# Side-chain swaps in a minibinder against pyruvate synthase

The starting design is a 94-residue minibinder that lays its second helix across pyruvate synthase, flanked by a loop and its third helix. Structures and outcomes here are computed rather than measured, so every effect on binding is a prediction.

Target sequence: MLSEIRWHGRGGQGAITAAQILAEAAYYHHDMYITASPSFGAERRGAPITASTRISDEKIRLRSQITKPDIVIVLDETLLKDVDVTAGLKDGGVLIINSSKRPEELNIKGNYKIVTADATKVALDLDLRAAGLLVMNTPILGAVVKATDLGISLEDIQATIKRHFPGKPGERNAEAAQKTHEITMIE

Starting binder: MTSKELFKEYKKAFRKLLKEAEKSEETGEGYTVEIEFNPSEFIPENEEEFFLLRLATAILELAAAGASKEEIISAFKEIFEEFGKDFSELYEED

In silico complex, binder last:
Amino acid sequence: MLSEIRWHGRGGQGAITAAQILAEAAYYHHDMYITASPSFGAERRGAPITASTRISDEKIRLRSQITKPDIVIVLDETLLKDVDVTAGLKDGGVLIINSSKRPEELNIKGNYKIVTADATKVALDLDLRAAGLLVMNTPILGAVVKATDLGISLEDIQATIKRHFPGKPGERNAEAAQKTHEITMIE
Amino acid sequence: MTSKELFKEYKKAFRKLLKEAEKSEETGEGYTVEIEFNPSEFIPENEEEFFLLRLATAILELAAAGASKEEIISAFKEIFEEFGKDFSELYEED
């Protein structure tokens, strides 16, 4: 089984970090084969970028961009106007969007499982910052594990976050994932 | 690659990233950084390897963001502090 996840964000929103942490959780807790790849995107602040996560029970040799994702994750709602985030998303696939809106309010066309979570609010409430930038990567992972059939639990993702960020930062980021998990809305 | 070899490669990538960001600030044009490593199969097993992964992902995130010189330095200082490492190691010759 191969799960292909495409991440959409703007540069600096942590899509690459989130993609890597998700892959690590699958590897450490479920003995899966993984890849996590950065996008090749614009090099300006605010430009749309993509990242990829692949998870499989078999060895992965794919290096190409994901064209038919099972799951799409959007870290910035404003990308919905700039990018066709559903491009190639499989029928019955999962679309997870960082938004305060309910899934039905987004009016997304297509046969998809629409999921929203206000990861921005969680990040603001916990003052999650790195180098002055609001950190979205760890909150959104809470929504991902709630909404998908990857077999990764909230506890798995929290343990992985704490390994990735030593000490108190890890505890705070794990709390962010939990809070986002709690507020995740599924259509 | 060994941890030492990875750190050496990440020091080179960091220096290149800073140079490109500095040029970008002077010209007002964007920049591109080619980074010679593939983190997709890098699975950290100890604290040193997690530190190296954090450096690799920071390089990629900052390059994707088109980050300023100040933002790049700030991000790396935070990572070194989190892992109890001396930021000056990035400027040491091998």

Along helix 2, binder Phe50, Leu53 and Arg54 gather around target His164, while binder Glu61 hydrogen-bonds to the target backbone from Ala15 to Thr17. In the loop, binder Ile43 rests against target Tyr27, Tyr28 and Ile34. From helix 3, binder Glu71 forms a salt bridge with target Arg45. Each trial modifies the best design so far, called the current lead.

## p.Ala63Leu

The swap p.Ala63Leu improves predicted binding and is carried forward. In helix 2, binder Ala63 grazes target Glu43, whereas the leucine has no steady partner. Elsewhere, binder Thr57 gains target Thr17, while binder Phe50 and Leu60 lose target His164 and Pro38, respectively. These contacts do not readily explain the gain.

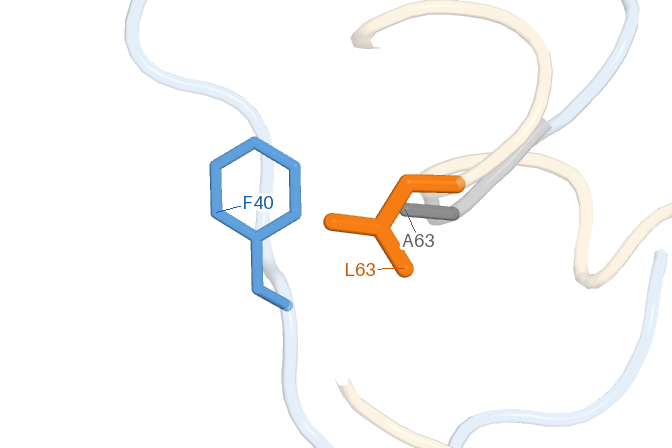
The p.Ala63Leu site near target Phe40, with the old side chain gray, the new one orange and target residues blue. These views use one predicted model apiece and draw its polar contacts as dashes; the text counts only contacts that most of the models share.

## p.Leu53Phe

Built from the current lead, the p.Leu53Phe variant is predicted to be much the weaker binder and is dropped. Binder Leu53, in helix 2, lies against target Gln20; with phenylalanine, no reliable binding pose emerges. A broad, rigid ring may not fit there.

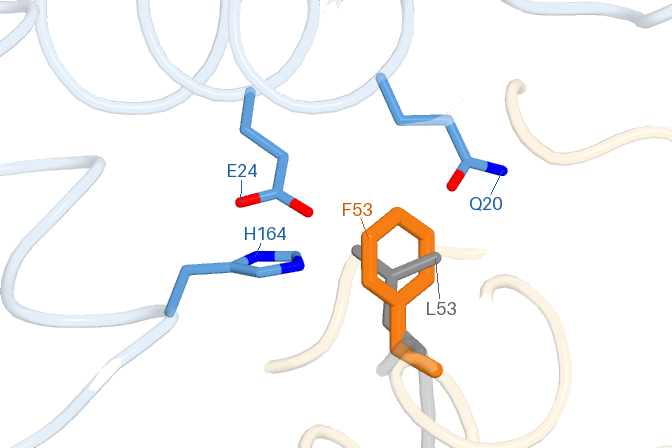
The p.Leu53Phe site with target Gln20, Glu24 and His164.

## p.Tyr31Leu/p.Glu41Tyr

Computed binding after p.Tyr31Leu/p.Glu41Tyr is far worse than that of the current lead, which stays. Binder loop position 31 has no steady contact with either side chain. Binder Glu41, also in a loop, forms a salt bridge with target Arg63, but the tyrosine only brushes target Ile34, and the pose shifts. Losing the charge pair is a plausible cause, though the swaps are not separated.

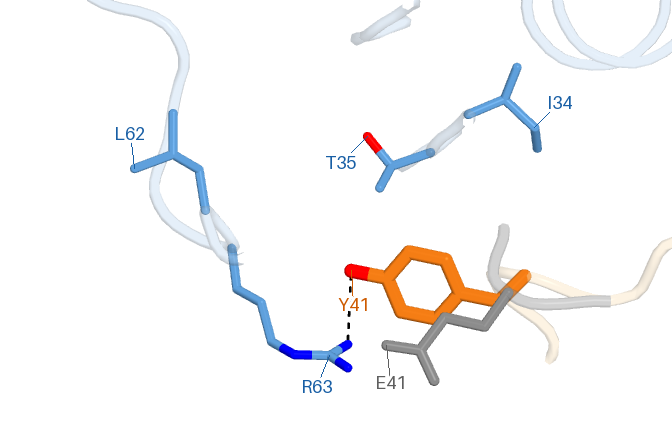
The p.Glu41Tyr site with target Ile34, Thr35, Leu62 and Arg63.

## p.Glu61His

In the model, p.Glu61His appears to impair binding severely, and it is discarded. Binder Glu61 touches target Gly14 and Ile16 and hydrogen-bonds to Thr17 and the backbone of Ile16 and Thr17. The histidine variant cannot be placed with confidence. A carboxylate suits the exposed backbone NH groups at the start of a helix, an arrangement that an imidazole probably cannot reproduce.

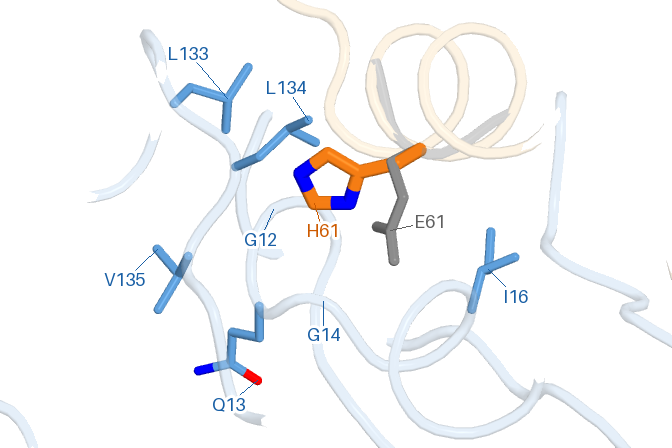
The p.Glu61His variant laid onto the earlier pose, with target Gly12, Gln13, Gly14, Ile16, Leu133, Leu134 and Val135.

## p.Ser40Leu/p.Glu61Ile

The pair p.Ser40Leu/p.Glu61Ile greatly weakens predicted binding and is not kept. Beforehand, binder Ser40 sits in the loop against target Thr35, and binder Glu61 holds its hydrogen bonds; afterward, the pose is uncertain. Isoleucine's side chain cannot accept those bonds, and leucine may crowd the target strand, so either swap could be responsible.

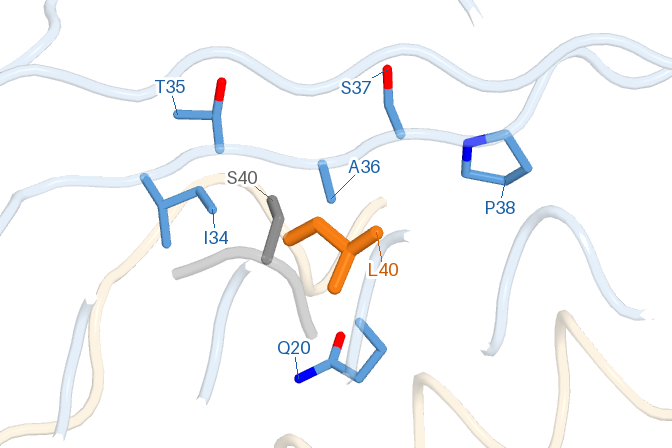
The p.Ser40Leu site with target Gln20 and the stretch from Ile34 to Pro38.

## p.Ser40Leu/p.Glu41Tyr

Relative to the current lead, the p.Ser40Leu/p.Glu41Tyr variant is expected to bind far more weakly and is set aside. It replaces the binder residues that meet target Thr35 and Arg63, and yields no dependable pose. This loop may need its small or charged side chains, but neither swap is tested alone.

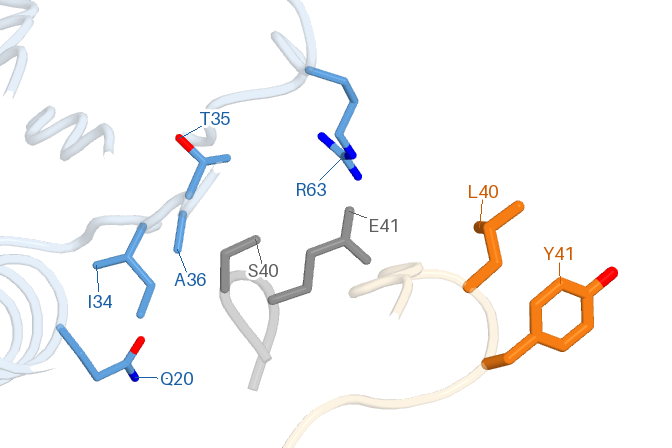
The p.Ser40Leu/p.Glu41Tyr variant laid onto the earlier pose, with target Gln20, Ile34, Thr35, Ala36 and Arg63.

## p.Pro39Ala

Predicted binding after p.Pro39Ala falls far below that of the current lead, which is retained. Binder Pro39 only skims target Gln20, while the alanine meets target Ile34, and binder Leu60 loses target Phe40. Proline restricts the backbone, so its value may lie in shaping the loop.

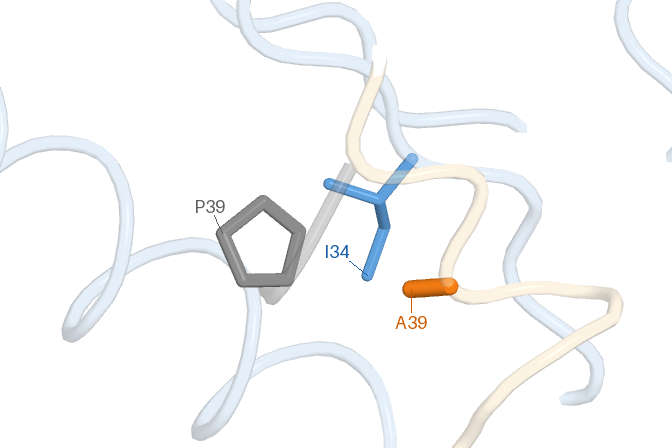
The p.Pro39Ala site with target Ile34, the old binder laid onto the new pose.

## p.Gly66Gln

The swap p.Gly66Gln appears to improve modeled binding greatly, and the variant becomes the current lead. Binder Gly66, in the loop after helix 2, has no steady contact. Glutamine lies along target Glu43, Arg44 and Arg45, with a backbone hydrogen bond to Arg45. Binder Phe50 regains target His164, and binder Leu60 trades target Phe40 for Pro38. A long, neutral, polar side chain plausibly suits this loop of mixed charges, adding surface where glycine offers none.

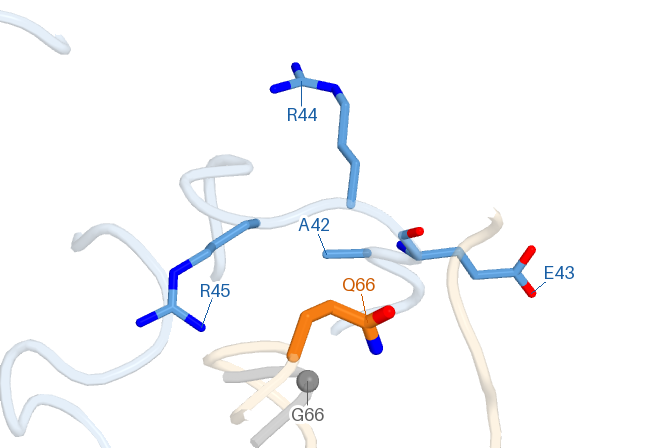
The p.Gly66Gln site with target Ala42, Glu43, Arg44 and Arg45.

## p.Leu53Met/p.Thr57Leu

Together, p.Leu53Met/p.Thr57Leu improve predicted binding, and both are carried forward. In helix 2, binder Met53 keeps the leucine's contacts with target Gln20 and His164. Binder Thr57 touches only target Thr17, whereas Leu57 also reaches Ile16 and Gln20. Binder Asn38 and Pro44 gain target Ser37 and Glu24, respectively, and binder Glu82 loses target Pro169. Fuller nonpolar coverage at position 57 may help, but this trial cannot divide the credit.

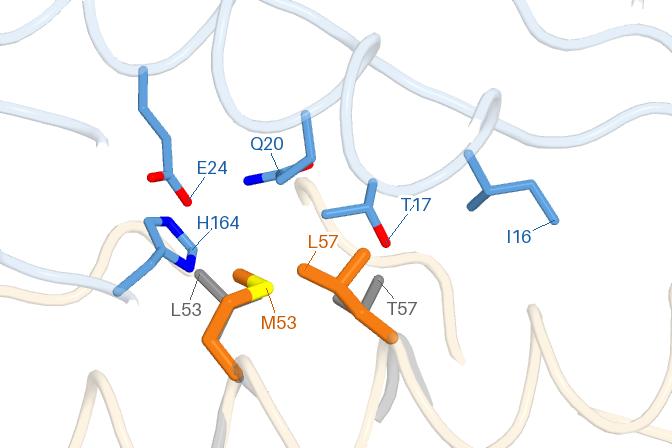
The p.Leu53Met/p.Thr57Leu sites with target Ile16, Thr17, Gln20, Glu24 and His164.

## p.Leu57Ala

Made from the current lead, the p.Leu57Ala variant is by far the weaker binder in the prediction, so leucine stays. Alanine gives up target Ile16 and Gln20 and scarcely reaches Thr17. Binder Asn38 also loses target Ser37, and binder Met53 loses target His164. This single swap suggests that position 57 needs enough bulk to fill the space against the target helix.

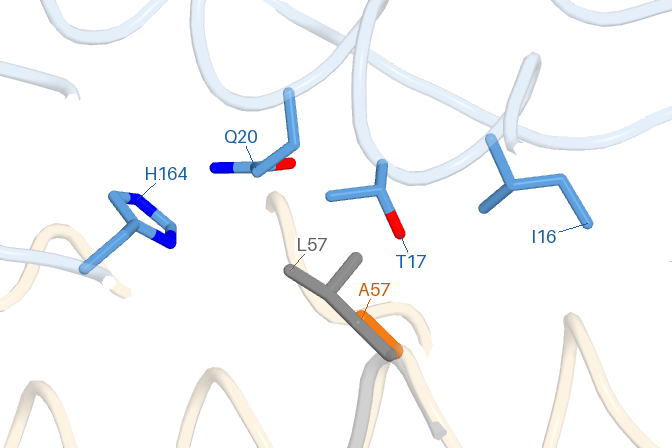
The p.Leu57Ala site with target Ile16, Thr17, Gln20 and His164.

## p.Thr32Tyr

Modeled binding after p.Thr32Tyr is on par with that of the current lead, which stands. Binder loop residue Thr32 touches target Glu43 in the starting design but by now has no steady contact, and tyrosine finds none either.

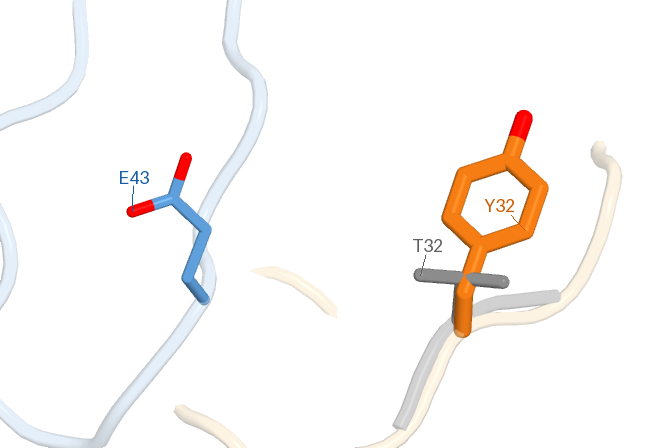
The p.Thr32Tyr site with target Glu43.

## p.Ile43Leu/p.Glu78Arg

The pair p.Ile43Leu/p.Glu78Arg appears to have little effect on predicted binding and is not adopted. In the binder loop, Leu43 keeps target Tyr27 and Ile34 but loses Tyr28. In helix 3, the hydrogen bond from binder position 78 moves from the backbone of target Ala131 to that of Arg129, and the new positive charge lies near target Arg172.

Binder Glu71 and Glu82 gain target Ala131 and Pro169, while binder Asn38, Pro44 and Met53 lose target Ser37, Glu24 and His164, respectively. Gains and losses may cancel.

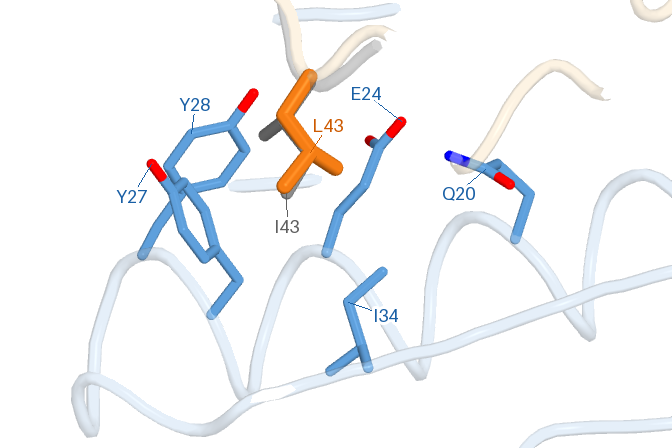
The p.Ile43Leu site with target Gln20, Glu24, Tyr27, Tyr28 and Ile34.

## p.Glu45Ile

The swap p.Glu45Ile has essentially no effect on computed binding and is left out. Binder Glu45, in the loop, lightly touches target Tyr27, Tyr28 and Arg163. With isoleucine there is a backbone hydrogen bond to Arg163, which needs no particular side chain and brings no evident benefit.

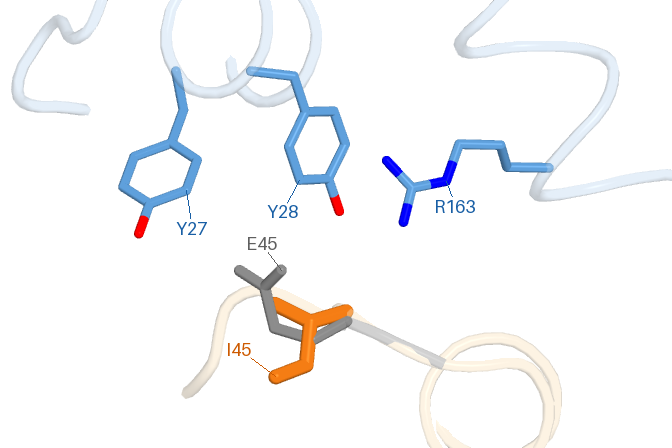
The p.Glu45Ile site with target Tyr27, Tyr28 and Arg163.

## p.Thr32Ser

The p.Thr32Ser variant is predicted to bind neither more strongly nor more weakly than the current lead, which remains. Neither side chain holds a steady target contact. With the tyrosine result, this suggests that size matters little at binder position 32.

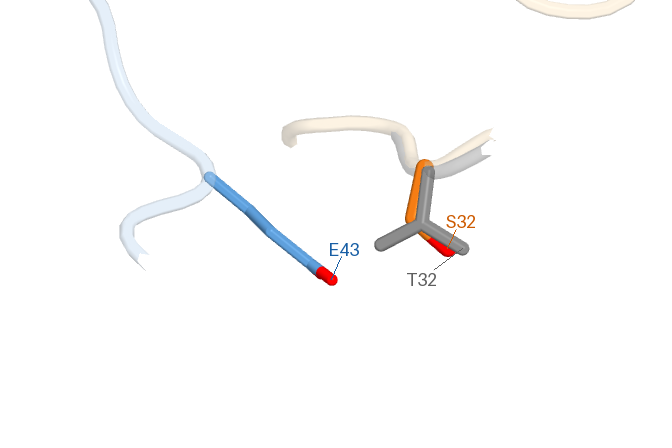
The p.Thr32Ser site with target Glu43.

## p.Met53Gln

Expected binding after p.Met53Gln roughly matches that of the current lead, so methionine stays. Binder Gln53 keeps target His164 and exchanges contact with target Gln20 for a hydrogen bond to Glu24. Binder Asn38 loses target Ser37, and binder Leu57 loses target Ile16. The site seems to accept flexible side chains, polar or not, more readily than the phenylalanine ring.

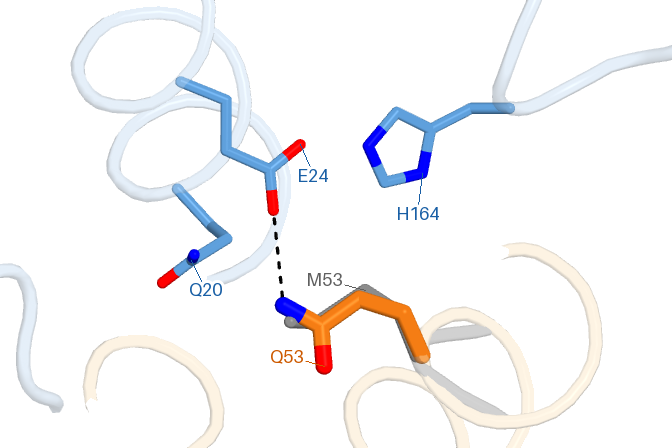
The p.Met53Gln site with target Gln20, Glu24 and His164.

## p.Ser74Lys

The swap p.Ser74Lys appears to leave predicted binding about the same and is not retained. In helix 3, serine and lysine both rest against target Ala131, and binder Glu45 gains a backbone hydrogen bond to target Arg163. The added charge finds no evident partner.

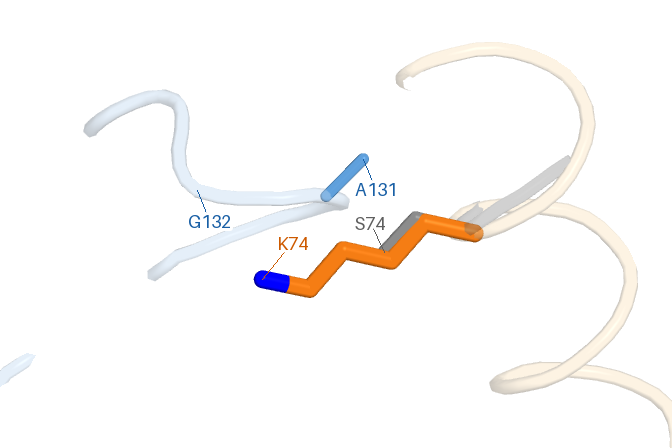
The p.Ser74Lys site with target Ala131 and Gly132.

## The final design

The best design carries p.Leu53Met/p.Thr57Leu/p.Ala63Leu/p.Gly66Gln. It is predicted to bind far better than the starting design, with a confidently modeled interface in which binder Leu63 and Ala64 now meet target Phe40.

Final binder: MTSKELFKEYKKAFRKLLKEAEKSEETGEGYTVEIEFNPSEFIPENEEEFFLMRLALAILELLAAQASKEEIISAFKEIFEEFGKDFSELYEED

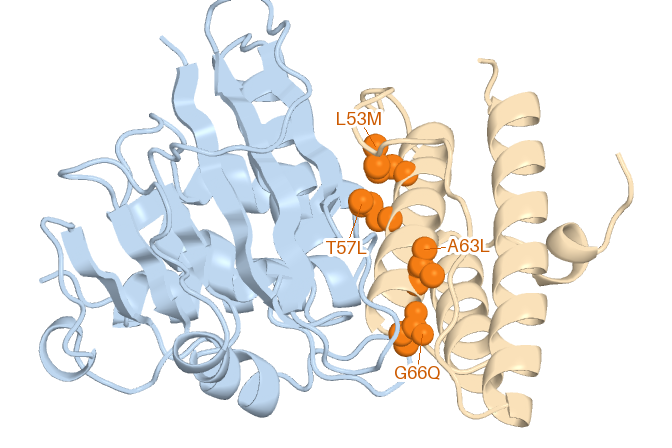
The whole final complex, with the target pale blue, the binder pale orange and the side chains that differ from the start as orange spheres.

## What this target wants from a binder

The predictions favor an interface centered on binder helix 2: glutamate at 61 to hydrogen-bond around target Ile16 and Thr17, leucine at 57 to cover Ile16, Thr17 and Gln20, and a flexible residue at 53 beside His164. They also favor leucine over alanine at binder position 63, for unclear reasons, and glutamine at 66 against the target loop from Glu43 to Arg45. Binder Phe50, Arg54, Leu60 and Glu71 contribute contacts but are never varied.

In the binder loop, the predictions favor proline at 39 and, on the evidence of paired swaps only, keeping Ser40 and Glu41. Binder positions 32, 45 and 74 tolerate the swaps tried, as do 43 and 78 when changed together. The modeled results argue against phenylalanine at 53, alanine at 39 or 57, and giving up the carboxylate at 61.